A phenylalanine on one helix of the target, a DUF3768 domain-containing protein from Rhodobacterales, sat ringed by side chains of the starting nanobody. All structures and binding effects described here were computed, and none was measured.

Target sequence: MQNTAEVPVDFRTALVDETPESIARFKLVGEQNDRFRNTWGADFTIPGQIVQTNGVAALSFAWQAKIMTTVMQFSEFTEDNDPYLKRDFGAFALTIDGKTEHFLWKVDLYDRDYRYGTDDDANPDVTRRVLTLMLSTDY

Starting nanobody: QLQLVESGGGLVQAGGSLRLSCTASGSSYYMGWFRQGPGKEREFVAVIQVKEGSTYYVDSVKGRFTISRDNAKNTLYLQMNSLKSEDTAVYYCAAIKEELVLQMYWGKGTRVTVSS

Predicted structure:
Amino acid sequence: MQNTAEVPVDFRTALVDETPESIARFKLVGEQNDRFRNTWGADFTIPGQIVQTNGVAALSFAWQAKIMTTVMQFSEFTEDNDPYLKRDFGAFALTIDGKTEHFLWKVDLYDRDYRYGTDDDANPDVTRRVLTLMLSTDY
Amino acid sequence: QLQLVESGGGLVQAGGSLRLSCTASGSSYYMGWFRQGPGKEREFVAVIQVKEGSTYYVDSVKGRFTISRDNAKNTLYLQMNSLKSEDTAVYYCAAIKEELVLQMYWGKGTRVTVSS
């Protein structure tokens, strides 16, 4: 927050999530989301769970393996689909043997008990991530 | 908690073969191999479903690499034939313990260098 003598803007009208502090927080959360997804939960400094819906689990092994590796390596973030650089959601299509299916992944941030949303999203000590793999129709 | 130990990496000439091994300290639902080449991101190579033996490969290794498993020894193998310089990488064993919980466990890797 700048000294009011140097910034004449009425910052009561600014969105809280648009301040320099909130922007820095979003970027840190995005970095943690990336580390969780790219390491597939192996970085224990970013604790969480990775799950799939019963819809994904019912697909053949070839589908499940390709979904997992596609999500691990997902990088198709744009200003339209990820405006705050949090990298917590993605959509993709896969074609295997001429059949095309549509999928989503998302990262949700919870408290330590996975009961409610986190109280401090950039603090991995009190935050638990759940990465969910799903069919687009599961959403 | 689940420990994975790779072995079998080394230096080999193009066209040659190597067999990688990975011993797991416990049971798994999936086991597989990933690799990370110089200056590249870690990429999927092959995976096997432990119970049913189903396999899946990245296109670039199909017909050249064979993933297999000795269930009695809890050991995963990657037979790599017709090696190319593009196959040079650190190879990582990976495992997932449960069907719906996709937490991945990683080995420390074994280096494969293919000289041309």
């Amino acid at each position: 927050m700048q000294n009011t003598a140097e910034v004449p803007v009425d910052f009561r009208t600014a969105l809280v999530d648009e301040t320099p502090e909130s922007i820095a927080r979003f970027k840190l959360v995005g970095e943690q989301n990336d580390r969780f997804r790219n390491t597939w939960g192996a970085d224990f400094t970013i604790p969480g769970q990775i799950v799939q819906t019963n819809g994904v689990a019912a697909l053949s092994f070839a589908w499940q393996a390709k979904i997992m590796t596609t999500v691990m390596q997902f990088s198709e973030f744009t200003e339209d689909n990820d405006p705050y650089l949090k990298r917590d959601f993605g959509a993709f299509a896969l074609t295997i043997d001429g059949k095309t299916e549509h999928f989503l992944w998302k990262v949700d941030l919870y408290d330590r008990d996975y009961r409610y949303g986190t109280d401090d999203d950039a603090n991995p000590d009190v935050t638990r991530r759940v990465l969910t793999l799903m069919l687009s129709t599961d959403y | 908690q689940l420990q994975l130990v790779e072995s079998g990496g080394g230096l080999v000439q193009a066209g040659g073969s190597l067999r990688l091994s990975c011993t797991a300290s416990g049971s798994s639902y999936y086991m597989g191999w990933f690799r990370q080449g110089p200056g590249k991101e870690r990429e999927f190579v092959a995976v096997i479903q432990v119970k049913e033996g189903s396999t899946y490969y990245v296109d670039s290794v199909k017909g050249r690499f064979t993933i297999s498993r000795d269930n009695a020894k809890n050991t995963l193998y990657l037979q790599m034939n017709s090696l190319k310089s593009e196959d040079t990488a650190v190879y990582y064993c990976a495992a997932i313990k449960e069907e719906l919980v996709l937490q991945m466990y990683w080995g420390k890797g074994t280096r494969v260098t293919v000289s041309s």

Numbering is sequential along each chain and follows no antibody scheme. That phenylalanine, Phe61, was surrounded by the binder's Tyr30, Val47, Gln49, Ser54 and Tyr56. The binder's CDR3 loop formed backbone hydrogen bonds with a target strand at Ile50 and Gln52, while binder Phe34 and Phe44 rested on target Met72 and Thr69. All substitutions were made in the binder.

## Variant 1: position 30

Consider tyrosine 30 to methionine. Relative to the starting design, predicted affinity was raised, and this became the current lead. Methionine stayed against target Phe61 but gave up the hydrogen bond to Gln64, which binder Tyr29 took over, while binder Tyr56 left Phe61. A flexible, nonpolar chain may have fitted this helix better than a rigid ring.

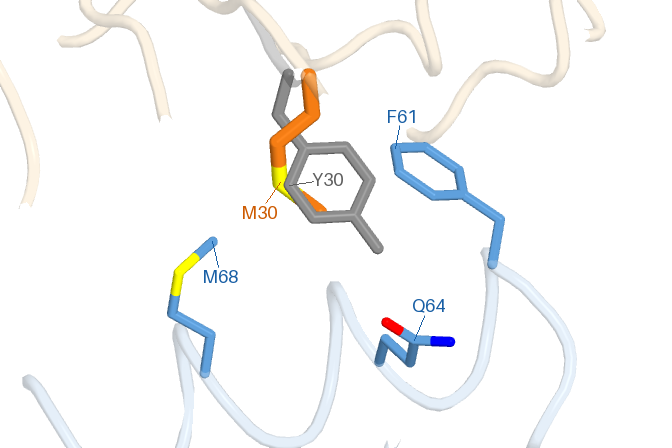
Tyrosine 30 (gray) to methionine (orange), with target Phe61, Gln64 and Met68 in blue. Each close-up shows one of several predicted models, with close polar atoms joined by dashes; some don't hold up in repeat predictions, and the text doesn't count them.

## Variant 2: position 102

As a result of changing leucine 102 to isoleucine, computed affinity increased, and the substitution was kept. Both residues made backbone hydrogen bonds to target Trp40 and Ile50. Isoleucine traded contact with target Leu133 for packing against Trp40 and Met68, suggesting that branching nearer the backbone suited this hydrophobic patch.

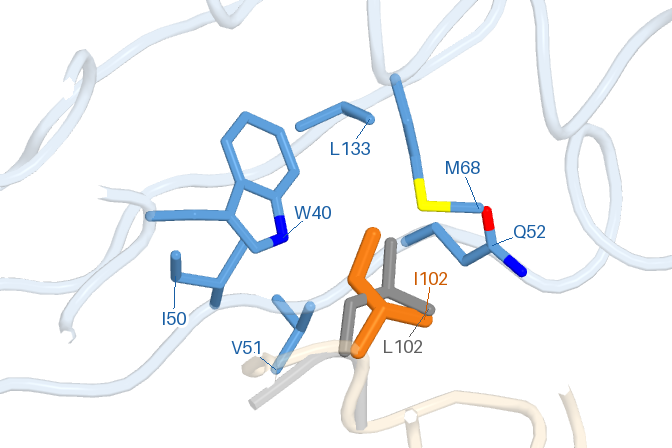
Leucine 102 to isoleucine, among target Trp40, Ile50, Val51, Gln52, Met68 and Leu133.

## Variant 3: positions 48 and 102

The variant with isoleucine 48 to leucine and isoleucine 102 to methionine gave a predicted affinity loss and was dropped. Position 48 only grazed target Phe61 in either form. Met102 kept the backbone bonds but lost packing against target Trp40, Val51 and Met68, a plausible cause that the paired change could not establish.

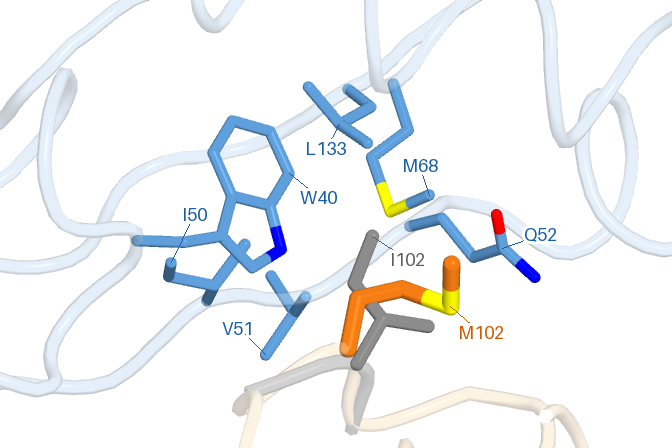
Isoleucine 102 to methionine, with target Trp40, Ile50, Val51, Gln52 and Met68.

## Variant 4: positions 30, 56 and 96

Consider methionine 30 to phenylalanine, tyrosine 56 to histidine and isoleucine 96 to leucine. Modelled affinity was sharply lowered, so the current lead stood. Phe30 retained target Phe61 but not Gln64 or Met68, which methionine reached in the lead. The smaller His56 lost target Ala62 and Lys66, and Leu96 lost Met68. Coverage of the helix thinned at each position, so none could be singled out.

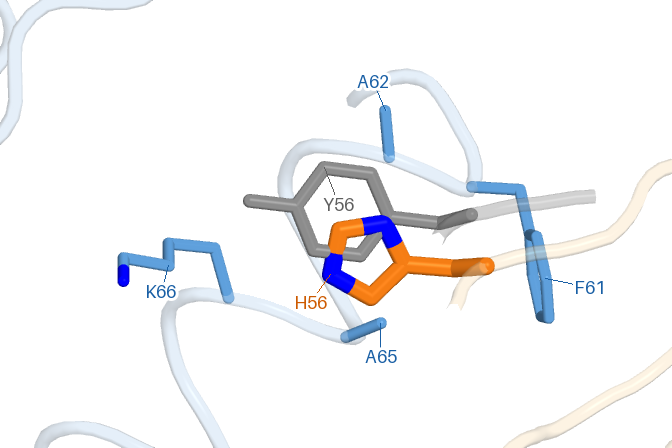
Tyrosine 56 to histidine, beside target Phe61, Ala62, Ala65 and Lys66.

## Variant 5: positions 29, 48 and 56

After tyrosine 29 to glutamine, isoleucine 48 to valine and tyrosine 56 to isoleucine, predicted affinity decreased, and none was kept. Gln29 did not preserve the hydrogen bond to target Gln64, and position 48 stayed peripheral. Ile56 touched target Phe61 and Ala62 but missed Ala65 and Lys66, perhaps because it lacked tyrosine's reach.

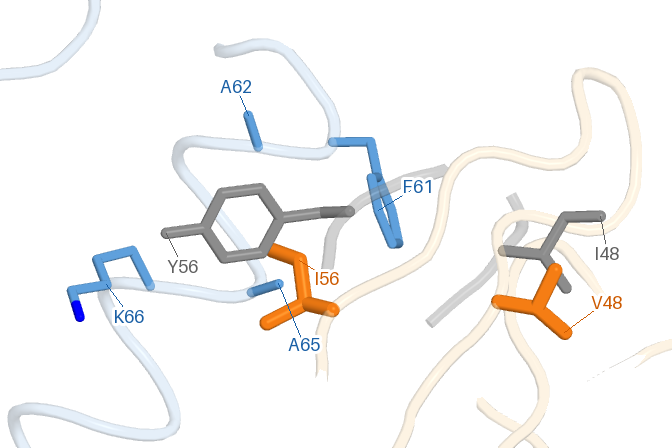
Tyrosine 56 to isoleucine and isoleucine 48 to valine, with target Phe61, Ala62, Ala65 and Lys66.

## Variant 6: position 49

The glutamine 49 to valine variant showed a large predicted affinity loss and was set aside. Glutamine had lain against target Phe61, whereas the shorter valine found no stable contact in this setting. Binder Ser54 also left Phe61, and binder Tyr29 lost its bond to target Gln64, so the disturbance apparently spread to neighbours.

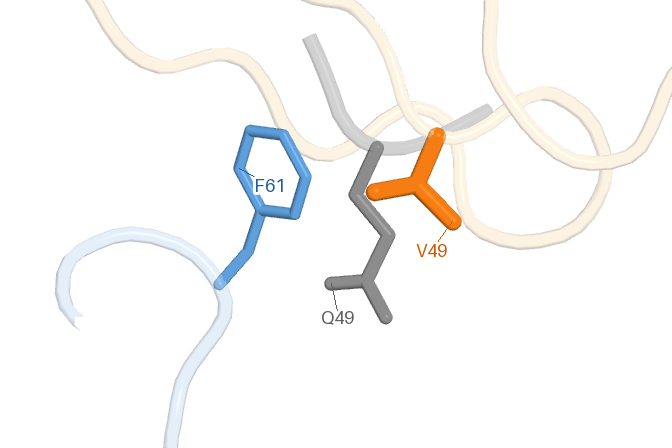
Glutamine 49 to valine, with target Phe61.

## Variant 7: position 104

Consider methionine 104 to tyrosine. Relative to the current lead, which stayed in place, expected affinity was lowered. Methionine had touched target Trp40 and Met72, but tyrosine kept only Trp40. A chain that can bend may have followed the surface between them more easily than a flat ring.

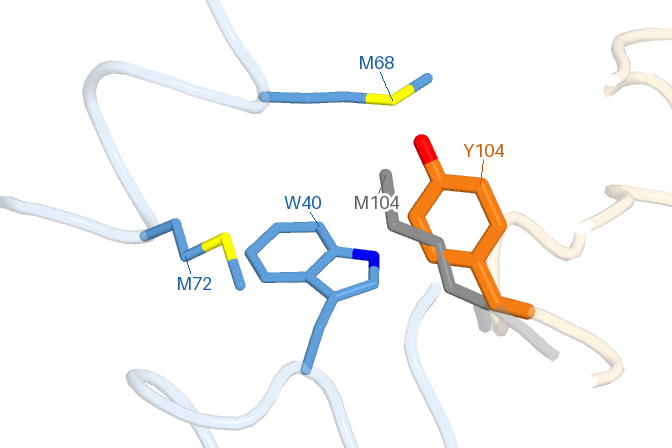
Methionine 104 to tyrosine, near target Trp40, Met68 and Met72.

## Variant 8: positions 30, 48 and 103

As a result of methionine 30 to serine, isoleucine 48 to leucine and glutamine 103 to leucine, computed affinity fell steeply, and the set was discarded. Small, polar Ser30 merely brushed target Phe61 and lost Gln64 and Met68. The hydrogen bonds from binder Tyr29 to target Gln64 and binder Ile102 to target Trp40 also disappeared. Positions 48 and 103 had been marginal contacts, making serine the likeliest cause, though it was not tested alone.

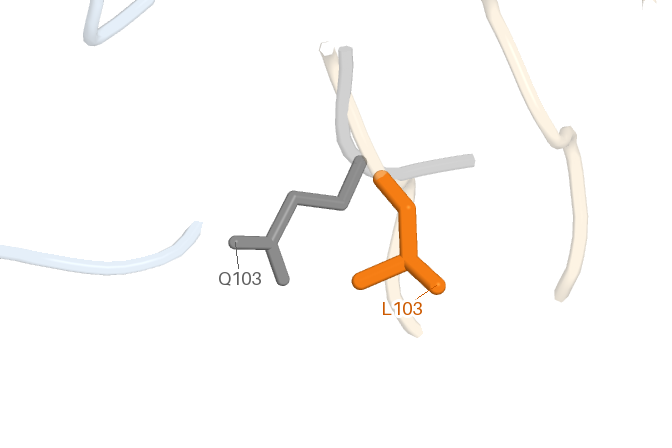
Glutamine 103 to leucine, with the old binder laid onto the new pose and no target residue close enough to draw.

## Variant 9: positions 56, 99 and 100

The variant combining tyrosine 56 to tryptophan, glutamate 99 to methionine and leucine 100 to aspartate brought a large predicted affinity loss and went no further. Trp56 lost target Lys66, and Met99 lost Ala57. Asp100 gave up both the contact with target Asn54 and the backbone pairing with Gln52. A carboxylate is costly to remove from water, which may have disfavoured its settling against the strand.

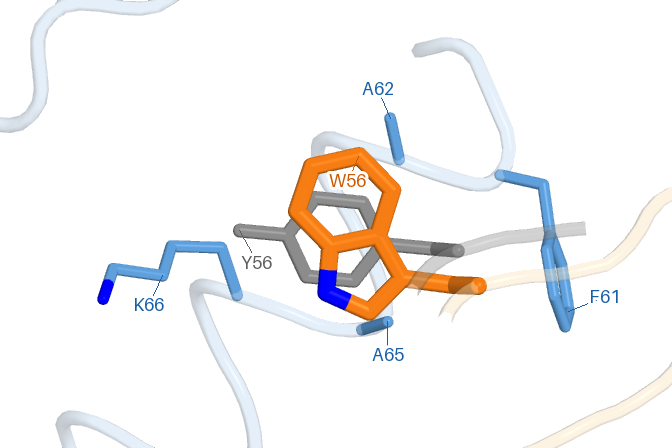
Tyrosine 56 to tryptophan, with target Phe61, Ala62, Ala65 and Lys66.

## Variant 10: positions 100 and 104

Consider leucine 100 to threonine together with methionine 104 to tyrosine. Modelled affinity was greatly lowered, leaving the lead unchanged. Thr100 kept its backbone pairing with target Gln52 but lost Asn54, while Tyr104 exchanged target Met72 for Met68. Because Tyr104 alone had cost less, shortening the side chain at position 100 probably added to the damage.

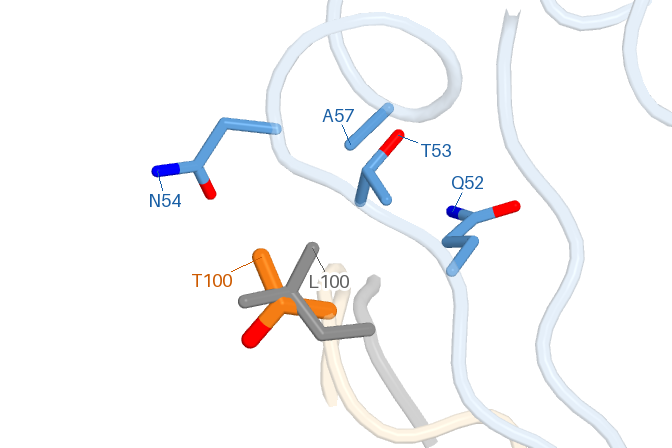
Leucine 100 to threonine, alongside target Gln52, Thr53, Asn54 and Ala57.

## Variant 11: position 54

With the change of serine 54 to tryptophan, predicted affinity decreased, so serine stayed. The large ring touched target Phe61, as serine had, and found no new partner. Nearby binder Tyr56 lost target Lys66, hinting that the added bulk disturbed an existing fit.

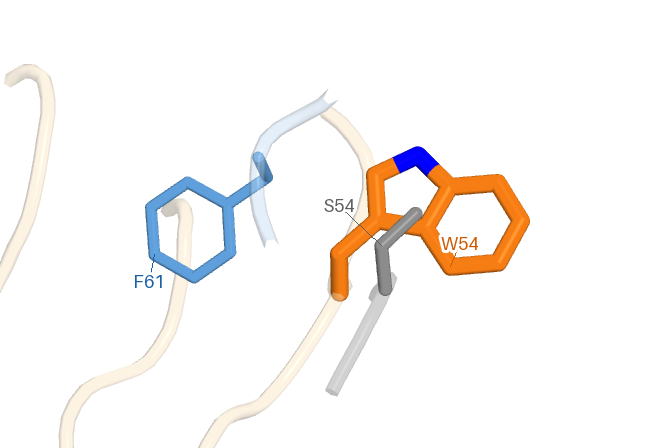
Serine 54 to tryptophan, next to target Phe61.

## Variant 12: positions 49 and 56

The variant with glutamine 49 to tyrosine and tyrosine 56 to lysine gave a large computed affinity loss and was rejected. The original residues had covered target Phe61, Ala62, Ala65 and Lys66. The variant could not be placed reliably on the target, so repulsion between binder Lys56 and target Lys66 remained only a conjecture.

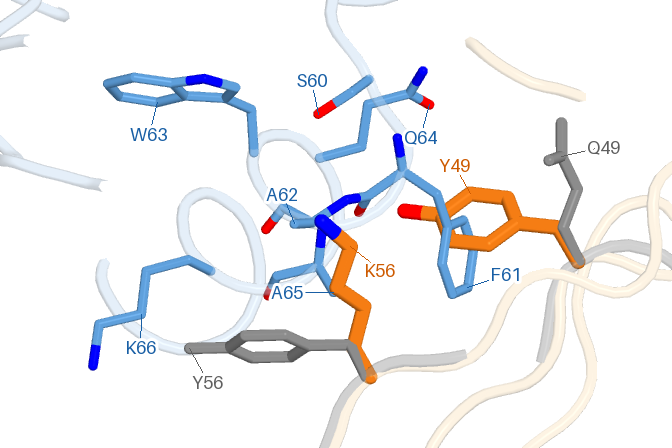
Tyrosine 56 to lysine and glutamine 49 to tyrosine, laid onto the earlier design's pose beside target Ser60 through Lys66.

## Variant 13: positions 29, 49 and 99

Consider tyrosine 29 to aspartate, glutamine 49 to valine and glutamate 99 to glycine. Predicted affinity was raised, and all three entered the current lead. The binder shifted: Asp29 and Val49 now lay against target Phe61, while binder Met30, Val47 and Ser54 left it, with Met30 gaining target Ala65. Gly99 lost target Ala57 but kept its backbone bond to Gln52. Binder Glu41 gained a salt bridge to target Arg35, though it also approached the like-charged Asp43.

Valine 49 had been very costly alone, so its value apparently depended on its companions and the new pose. No single substitution could take the credit.

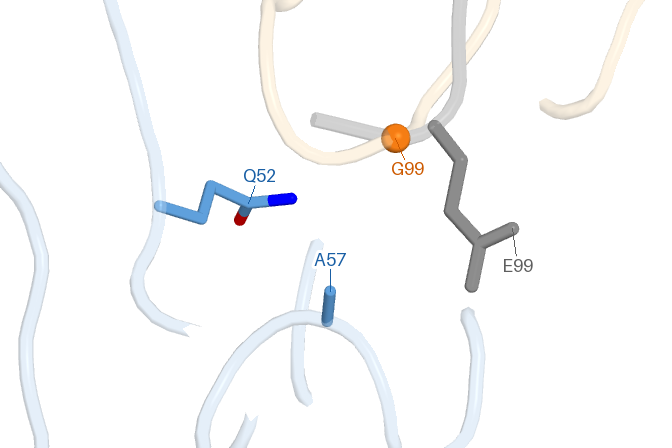
Glutamate 99 to glycine, with target Gln52 and Ala57.

## Variant 14: position 49

As a result of valine 49 to histidine, expected affinity dropped sharply, and valine was retained. Histidine still touched target Phe61, but the pose moved again. Binder Met30 returned to Phe61 at the expense of Ala65 and Met68, and binder Asp29 lost Phe61. The larger ring seemed incompatible with the lead's new arrangement.

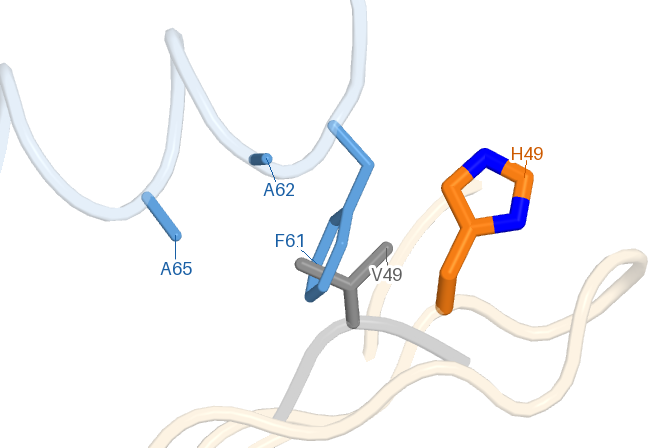
Valine 49 to histidine, near target Phe61, Ala62 and Ala65.

## Variant 15: positions 47 and 102

The variant with valine 47 to glutamate and isoleucine 102 to leucine showed a large predicted affinity loss and was not kept. Glu47 touched target Ala65 and hydrogen-bonded to Thr69, but both it and binder Met30 lost target Met68. Leu102 had the same partners as isoleucine. A charge beside the nonpolar patch may have cost more than the new bond repaid, though leucine, already less favoured in variant 2, could have contributed.

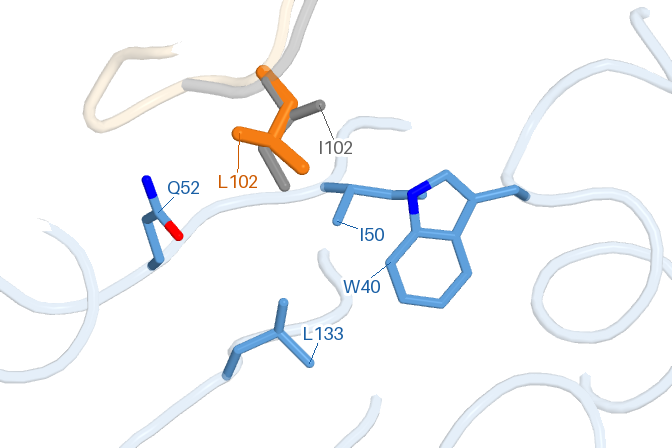
Isoleucine 102 to leucine, with target Trp40, Ile50, Gln52 and Leu133.

## Variant 16: positions 98 and 104

Consider glutamate 98 to leucine and methionine 104 to threonine. Relative to the current lead, computed affinity was raised, and both were adopted. Leu98 lost a hydrogen bond to target Gln52 but stayed against Phe61 and Gln64. Thr104 only skimmed target Trp40, which binder Phe34 now contacted. Removing a charge beside Phe61 may have helped, but neither substitution was tested separately.

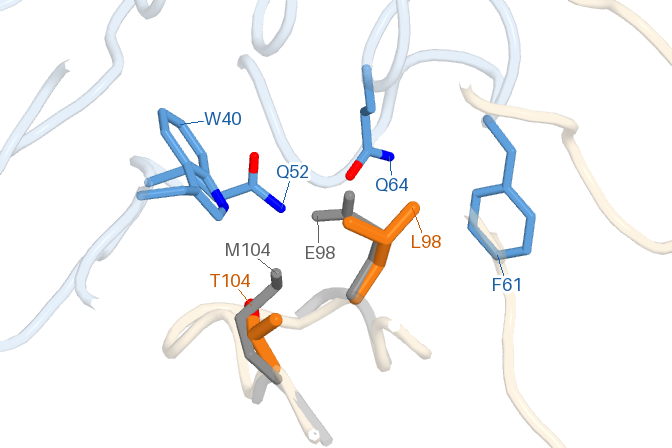
Glutamate 98 to leucine and methionine 104 to threonine, with target Trp40, Gln52, Phe61 and Gln64.

## The resulting design

Variant 16 was the best overall, with predicted binding far better than at the start. It carried Asp29, Met30, Val49, Leu98, Gly99, Ile102 and Thr104.

Final sequence: QLQLVESGGGLVQAGGSLRLSCTASGSSDMMGWFRQGPGKEREFVAVIVVKEGSTYYVDSVKGRFTISRDNAKNTLYLQMNSLKSEDTAVYYCAAIKLGLVIQTYWGKGTRVTVSS

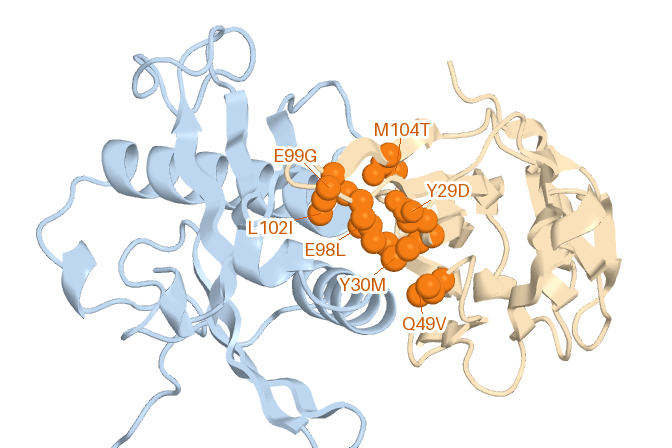
The whole final complex, with the target pale blue, the binder pale orange and side chains that differ from the start as orange spheres.

The predictions favoured a largely nonpolar cover for the target helix from Phe61 to Met72. In the final pose, binder Val49 and Leu98 joined Asp29 around Phe61, binder Met30, Val47 and Ile96 met Met68, and binder Phe34 and Phe44 met Met72. Flexible methionine was preferred at position 30. Tyrosine at 56 spanned target Ala62, Ala65 and Lys66, and every variant replacing it fared worse, though always alongside other substitutions.

Along the target strand, the predictions favoured backbone hydrogen bonds from binder positions 99, 100 and 102 to Gln52 and Ile50, with hydrophobic leucine at 100 and branched isoleucine at 102.

They argued against rings at binder positions 49, 54 and 104 and, less certainly, against acidic residues at 47 or 100 and serine or phenylalanine at 30. Valine at 49 was favoured only in the company of Asp29 and Gly99, so those residues are best treated as a set.